Engineer: A tryptophan lies on a strand at this site on 2-amino-4-hydroxy-6-hydroxymethyldihydropteridine pyrophosphokinase from Verrucomicrobiota, the target of a 78-residue minibinder.

The target sequence is: MPIPKPTRAEPAVFIALGANLGDPREQIRAAIRKLRESFRGALRASSLWESTPEHCPPGSPPFVNAVVEGVPHADDSPEQMLDRLQALEREFGRRPKKLLNEARPLDLDLITWGDEQRNSSKLVLPHPRAHERRFVLVPLHELAPELRFPGQTRTVTELVTALPPDPAFRCLGPV

The starting binder is: SLHLSIEEQAARVVRGFQAARARLVAQGDDEEIAEEIRRLSVRFTELVLEFKAADPARQREIREELAEIERELRRLAR

Predicted starting complex, target first:
């Protein structure tokens, strides 16, 4: 019985994480620990970055954002990963009936899956707004400054260079 | 270099990161080198974020810091 050979091309998958309720640094760390099960080998994590939420009511707590990079299991797919990300979001967000003052929703976004593209009601890939979001682009730049989203001609570095200034956006240190 | 655009200078730094990370993988994980690469990547990202809004004197300083980062990455890649 032949043993399937691994391909030399293994796609890099990038996932953005965001939290702004409870202990957002610990929420992101906990989510990363869970996400490791969905990947081969180690996840590379960006630093934690803090932003003042734009277009939010005054007094909204700041967001903490990170990006992780990993290689998915060989039989995995963007759609299956999306299902797991949504389940994980529900796990973090669906605890309130047992936890009166605990952390609020975790946001998990599938950003890219190698060069894969999707344009269905279930999934748009690459993420349709990642190329304009500071809180995605900055931690992504830390990991993969050379990356081009499928369909984009500009690298992440070029996209970050073009962002308007935001002096409140800052690094909080490693995950 | 005498006439590099900010984009070309940033691209040189990016190639430095690729080389340093490739060396780290090839030589086995050294936690001190990995942490140094991480710190440099944060600094690089901060400088790129600041550049557009900086005045010309600060832009010159940023270019000098980028050149320093590129040199350190070449050292780590040896």
């Amino acid at each position: 019985m032949p043993i399937p050979k691994p391909t030399r091309a293994e796609p890099a998958v990038f996932i953005a994480l965001g939290a702004n309720l409870g202990d957002p640094r610990e929420q992101i760390r906990a989510a990363i620990r869970k996400l490791r099960e969905s990947f081969r080998g180690a996840l590379r994590a960006s630093s934690l970055w803090e932003s003042t939420p734009e277009h939010c009511p005054p007094g909204s707590p700041p967001f903490v954002n990170a990006v992780v990079e990993g290689v998915p299991h060989a039989d995995d797919s963007p759609e299956q990963m999306l299902d797991r990300l949504q389940a994980l979001e529900r796990e973090f967000g669906r605890r309130p009936k047992k936890l009166l003052n605990e952390a609020r929703p975790l946001d998990l976004d599938l950003i890219t899956w190698g060069d894969e593209q999707r344009n269905s009601s279930k999934l748009v890939l690459p993420h349709p707004r990642a190329h304009e979001r500071r809180f995605v682009l900055v931690p992504l730049h830390e990991l993969a400054p050379e990356l081009r989203f499928p369909g984009q001609t500009r690298t992440v570095t070029e996209l970050v260079t073009a962002l308007p200034p935001d002096p409140a956006f800052r690094c909080l240190g490693p995950v | 270099s005498l006439h590099l655009s900010i984009e070309e200078q940033a691209a040189r730094v990016v190639r430095g990161f690729q080389a340093a990370r490739a060396r780290l993988v090839a030589q086995g994980d050294d936690e001190e080198i990995a942490e140094e690469i991480r710190r440099l990547s944060v600094r690089f990202t901060e400088l790129v974020l600041e550049f557009k809004a900086a005045d010309p004197a600060r832009q010159r300083e940023i270019r000098e810091e980028l050149a320093e980062i590129e040199r350190e990455l070449r050292r780590l890649a040896r």

Analyst: All structures and effects here are computed rather than measured, with each outcome resting on how a prediction model rates the interface.

Engineer: What does Arg38Lys/Leu49Phe do on the binder's second helix?

Analyst: Computed binding goes down sharply. Lys38 trades arginine's contacts with target Ser47 and Pro174 for Glu142 and the Ala45 backbone. Phe49 keeps leucine's packing against target Val138 and Val160 and adds Arg134 and Leu163, but the binder shifts, loosening its hold on target Pro145. Either edit could be responsible.

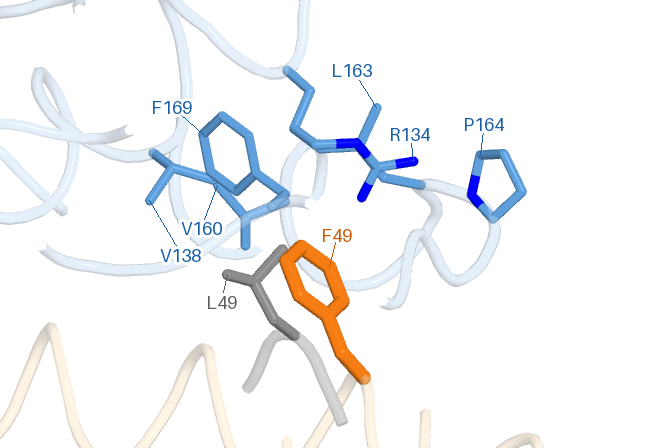
Leu49Phe is shown with the old side chain gray, the new one orange, and target residues including Arg134, Val138 and Val160 blue. Each close-up shows one of several predicted models, with close polar atoms joined by dashes; some don't hold up in repeat predictions, and the text doesn't count them.

Engineer: And Val42Leu, on the same helix?

Analyst: It is predicted to be beneficial, and this mutant becomes the parent sequence. Both side chains lie against target Trp49, Glu142 and Cys171, so the longer leucine probably fills the same patch better. Elsewhere, binder Glu7 reaches target Thr161, and binder Lys52 gains a hydrogen bond to the target's Leu163 backbone.

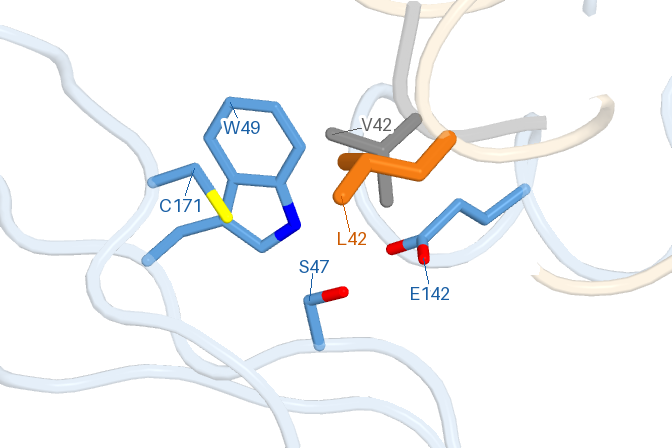
Val42Leu is shown with target Ser47, Trp49, Glu142 and Cys171.

Engineer: What about Arg21Lys/Lys52Asp, on the first and second helices?

Analyst: The pair is expected to hurt badly. In the parent sequence, Arg21 hydrogen-bonds to the target backbone at Leu143, and Lys52 does so at Ala162 and Leu163. Aspartate cannot donate such bonds, which may matter, but the mutant cannot be placed reliably and the edits are not separated.

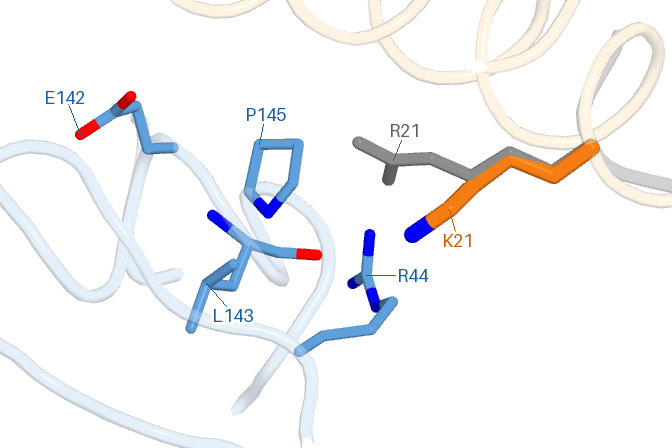
Arg21Lys is overlaid on the parent pose near target Arg44 and Leu143.

Engineer: How does Leu42Arg/Val48Gln fare on the second helix?

Analyst: It is predicted to bind far worse, with no dependable placement. Binder Leu42 normally covers target Trp49, while binder Val48 meets target Val160 and Thr161. Charged or polar replacements plausibly suit these largely nonpolar contacts poorly.

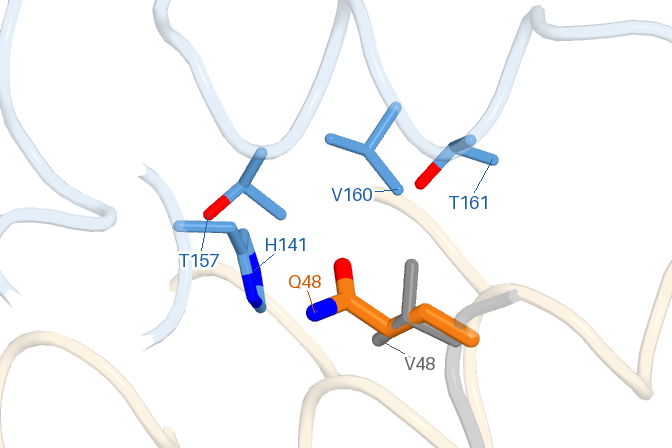
Val48Gln is overlaid on the parent pose beside target Val160 and Thr161.

Engineer: What happens with Phe44Met, between those positions?

Analyst: The modelled interface deteriorates greatly. Phenylalanine rests against target His141 and Pro145, whereas methionine keeps only His141. A flexible chain may be a poor substitute for a flat, rigid ring, even though both are hydrophobic.

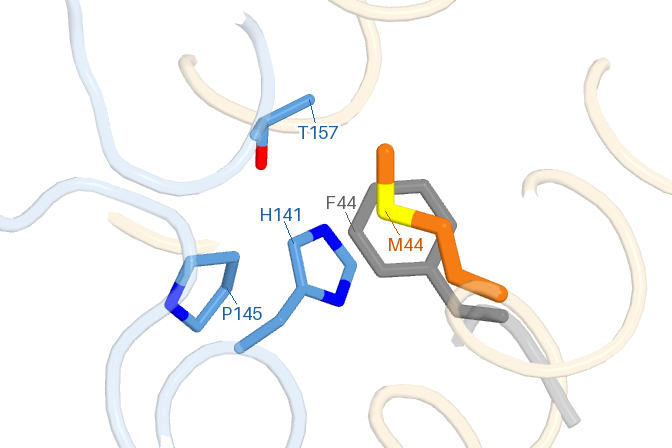
Phe44Met is shown with target His141, Pro145 and Thr157.

Engineer: And Ser41Lys, a turn earlier?

Analyst: That is predicted to be strongly deleterious. Serine only grazes target Glu142. Lysine reaches target Glu142, Pro145 and the Leu143 backbone, but brings positive charge near target Arg44, and binder Arg21 loses its own bond to that backbone. Repulsion and displacement may outweigh the new contacts.

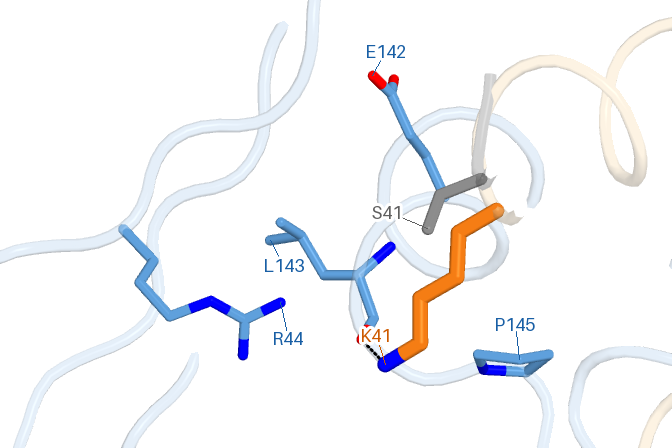
Ser41Lys appears among target Arg44, Glu142, Leu143 and Pro145.

Engineer: How does Ser41Asn compare?

Analyst: It is predicted to be neutral, so serine stays. Asparagine touches target Glu142 and Pro145 and hydrogen-bonds to the Glu142 backbone. A modest, uncharged side chain seems to fit, though the added contacts bring no clear gain.

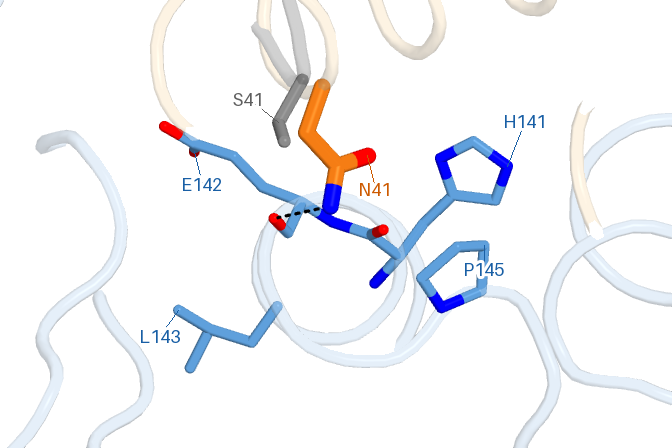
Ser41Asn is shown near target Glu142 and Pro145.

Engineer: What does Leu42Pro/Val48Gln do?

Analyst: Computed binding falls steeply. Of leucine's target partners, Pro42 keeps only Cys171, while Gln48 leaves target Val160 and Thr161 to hydrogen-bond with His141. The binder moves, and its Thr45 comes off target Trp49. Proline may also distort the helix, but neither edit is assessed alone.

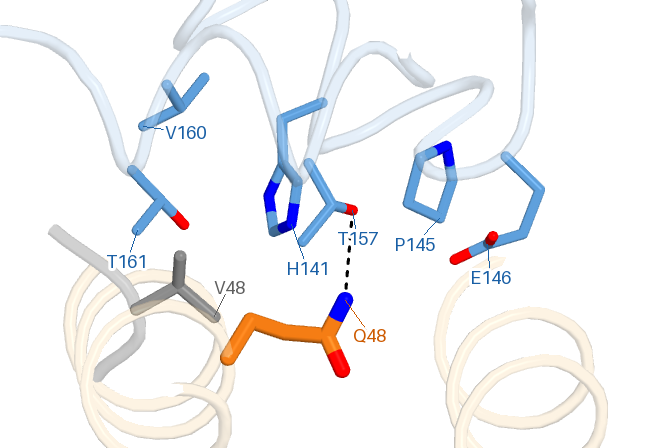
Val48Gln is shown with target His141, Val160 and Thr161.

Engineer: What about Glu7Pro/Thr45Gly, on the first and second helices?

Analyst: This mutant is predicted to bind much worse, and its position is uncertain. Glu7 had touched target Thr161, while Thr45 sat against target Trp49 and hydrogen-bonded to His141. Glycine removes that side chain, and both replacements tend to destabilize helices, so packing and folding could each suffer.

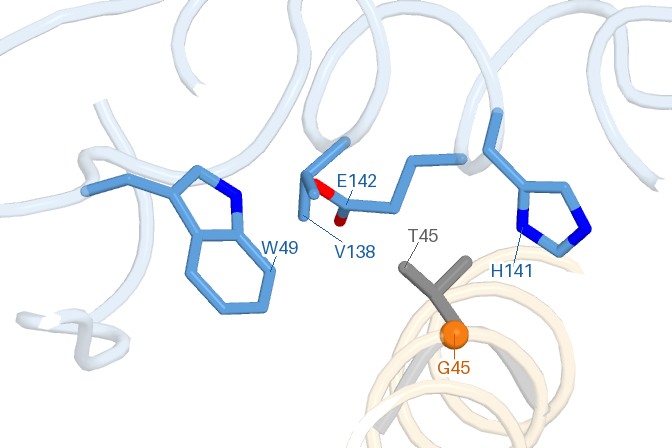
Thr45Gly is overlaid on the parent pose near target Trp49 and His141.

Engineer: And Phe44Tyr?

Analyst: It is expected to hurt severely. Tyrosine adds only a hydroxyl to the ring that meets target His141 and Pro145, yet no trustworthy arrangement emerges. The hydroxyl might lack room or a polar partner, though there are no contacts to confirm this.

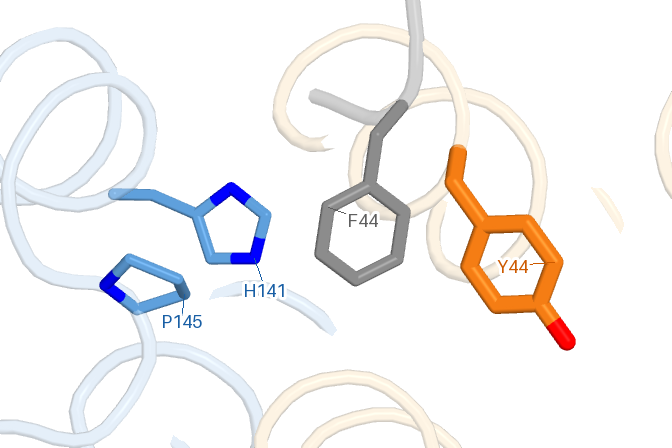
Phe44Tyr is overlaid on the parent pose beside target His141 and Pro145.

Engineer: How does Leu42His fare?

Analyst: The modelled interface deteriorates. Histidine hydrogen-bonds to target Glu142 but gives up leucine's packing against Trp49 and Cys171. The polar bond apparently does not repay the lost hydrophobic contact.

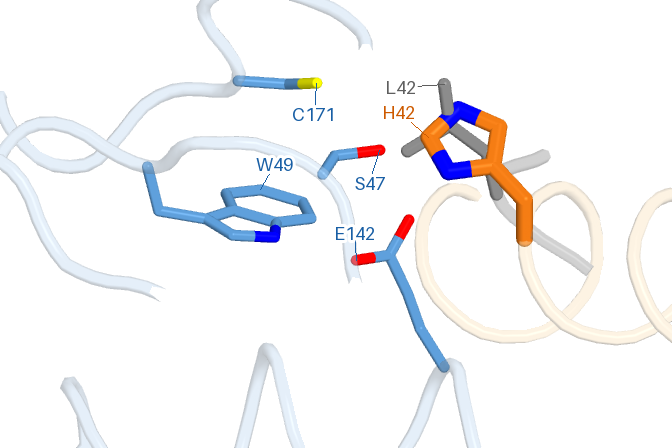
Leu42His appears among target Trp49, Glu142 and Cys171.

Engineer: What does Leu49Phe do by itself?

Analyst: It is predicted to be highly deleterious, even without Arg38Lys. Leucine fits against target Trp49, Val138 and Val160. Phenylalanine keeps Val138 but otherwise turns to target Arg134, Asp166 and Phe169, suggesting that the ring is too bulky for leucine's niche.

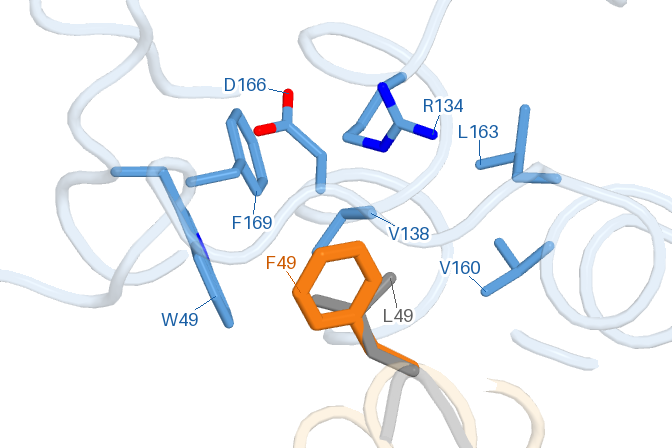
Leu49Phe is shown with target Trp49, Arg134, Val138, Val160 and Phe169.

Engineer: What about Val14Ala/Gln18Thr, on the first helix?

Analyst: Computed binding goes up, and both edits join Val42Leu in the parent sequence. Ala14 keeps valine's contact with target Pro145 but releases Glu146, which Thr18 now hydrogen-bonds where glutamine only touched it. Binder Arg15 also meets that glutamate. Smaller side chains may let the helix settle better, though the credit belongs to the pair.

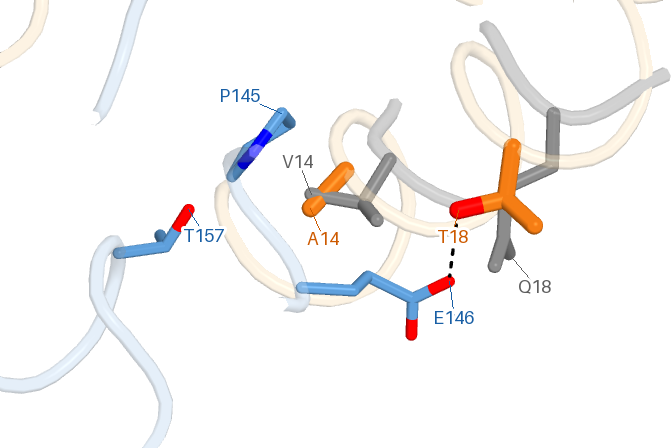
Val14Ala/Gln18Thr is shown with target Pro145, Glu146 and Thr157.

Engineer: And Thr18Gln/Leu42Ala?

Analyst: The mutant is predicted to bind worse. Gln18 merely brushes target Glu146, losing threonine's hydrogen bond, and Ala42 falls short of target Trp49 and Cys171. Either loss could account for the decline.

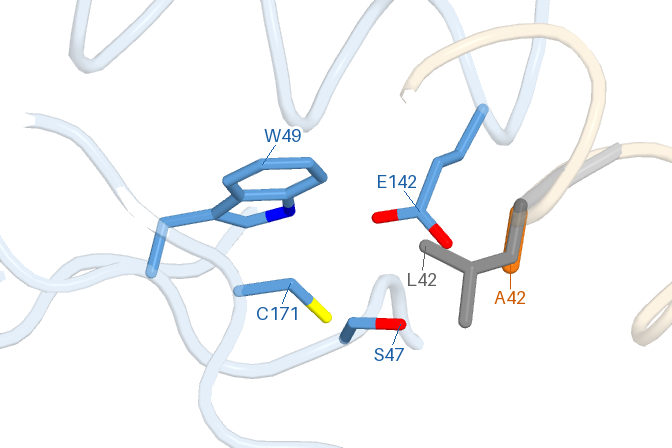
Leu42Ala appears with target Ser47, Trp49, Glu142 and Cys171.

Engineer: What happens with Arg15Tyr, on the first helix?

Analyst: Computed binding is essentially unchanged, so arginine stays. Both side chains lean on target Glu146, which suggests that this contact does not require a positive charge.

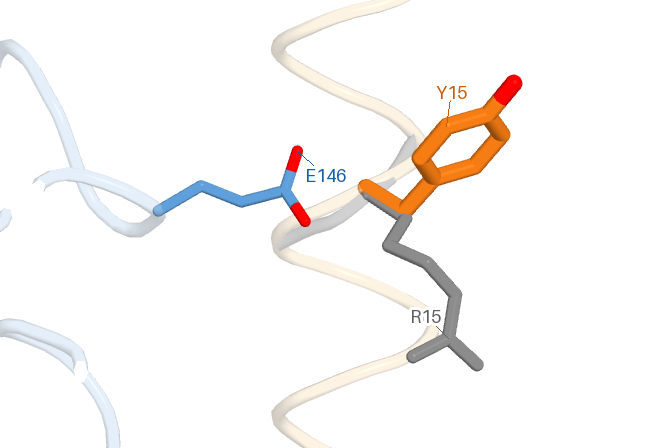
Arg15Tyr is shown beside target Glu146.

Engineer: And the combination Arg15Tyr/Lys52Val?

Analyst: That is expected to hurt. Val52 still touches target Pro165 but cannot make lysine's hydrogen bonds to the backbone of Thr161, Ala162 and Leu163. Binder Tyr15 loses its contact with target Glu146, and binder Thr18 its bond there. Since Arg15Tyr alone is neutral, losing the lysine is the likelier cause.

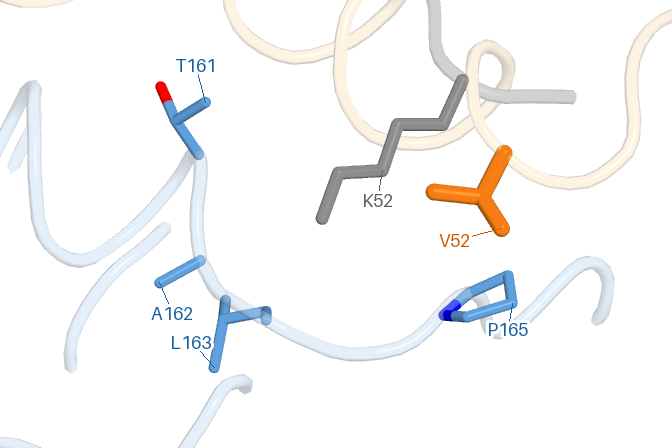
Lys52Val is shown with target Thr161, Ala162, Leu163 and Pro165.

Engineer: How does Phe44Leu fare?

Analyst: The modelled interface deteriorates markedly. In this parent sequence phenylalanine contacts target His141, and leucine reaches both His141 and Pro145, so its own contacts do not explain the drop. Binder Arg15, Arg21 and Ser41 lose packing, hinting that the ring's shape helps seat the helices.

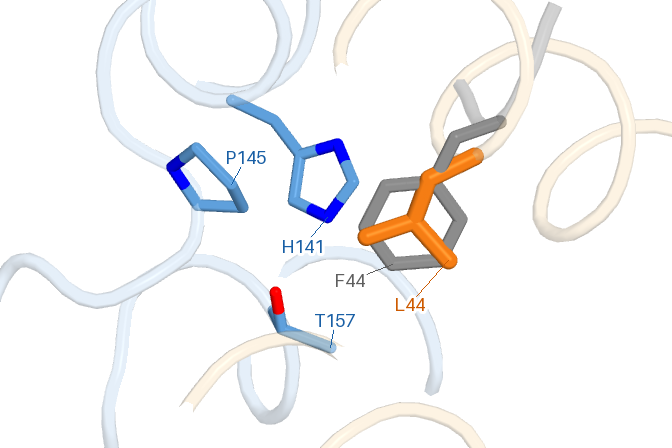
Phe44Leu appears with target His141, Pro145 and Thr157.

Engineer: What about Ala10Gln/Leu42Asn, on the first and second helices?

Analyst: It is predicted to bind far worse. Ala10 had skimmed target Thr157 and Thr161, and Leu42 had covered target Trp49 and Cys171, but neither replacement holds a consistent contact. The binder shifts, and its Glu7 and Val48 leave target Thr161. Lost hydrophobic packing is a plausible cause, though Gln10 may contribute.

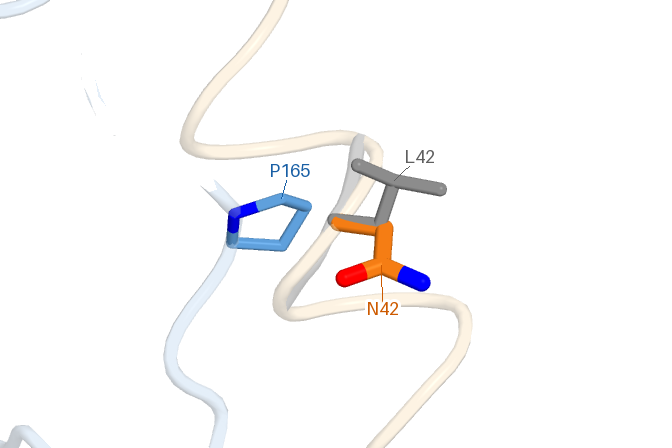
Leu42Asn is shown with target Pro165, with the parent binder overlaid on the new pose.

Engineer: Which design is best overall?

Analyst: The one carrying Val14Ala/Gln18Thr/Val42Leu, which is predicted to bind far better than the starting binder.

Its sequence is: SLHLSIEEQAARVARGFTAARARLVAQGDDEEIAEEIRRLSLRFTELVLEFKAADPARQREIREELAEIERELRRLAR

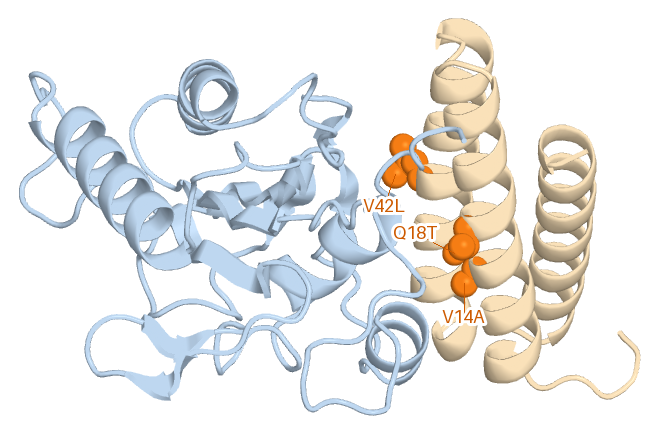
The whole final complex is shown with the target pale blue, the binder pale orange, and side chains that differ from the start as orange spheres.

Engineer: What does this target want from a binder?

Analyst: The predictions favor a closely fitted, mostly hydrophobic face on the second helix: Leu42 against target Trp49 and Cys171, Phe44 against target His141, and Leu49 against target Trp49 and Val138. Binder Thr45 and Val48 complete that face, although their evidence comes only from paired edits.

Around it, they favor Lys52 donating hydrogen bonds to the target backbone from Thr161 to Leu163, and a small, uncharged residue at binder position 41. On the first helix, they prefer compact Ala14 and Thr18 together beside target Pro145 and Glu146, while binder position 15 accepts arginine or tyrosine.

They disfavor polar residues at binder position 42, lysine at 41, phenylalanine at 49, and even methionine, leucine or tyrosine at 44. Proline and glycine in the helices also look risky. Added contacts alone are a poor guide, since the predicted gains come with modest changes that preserve the central packing.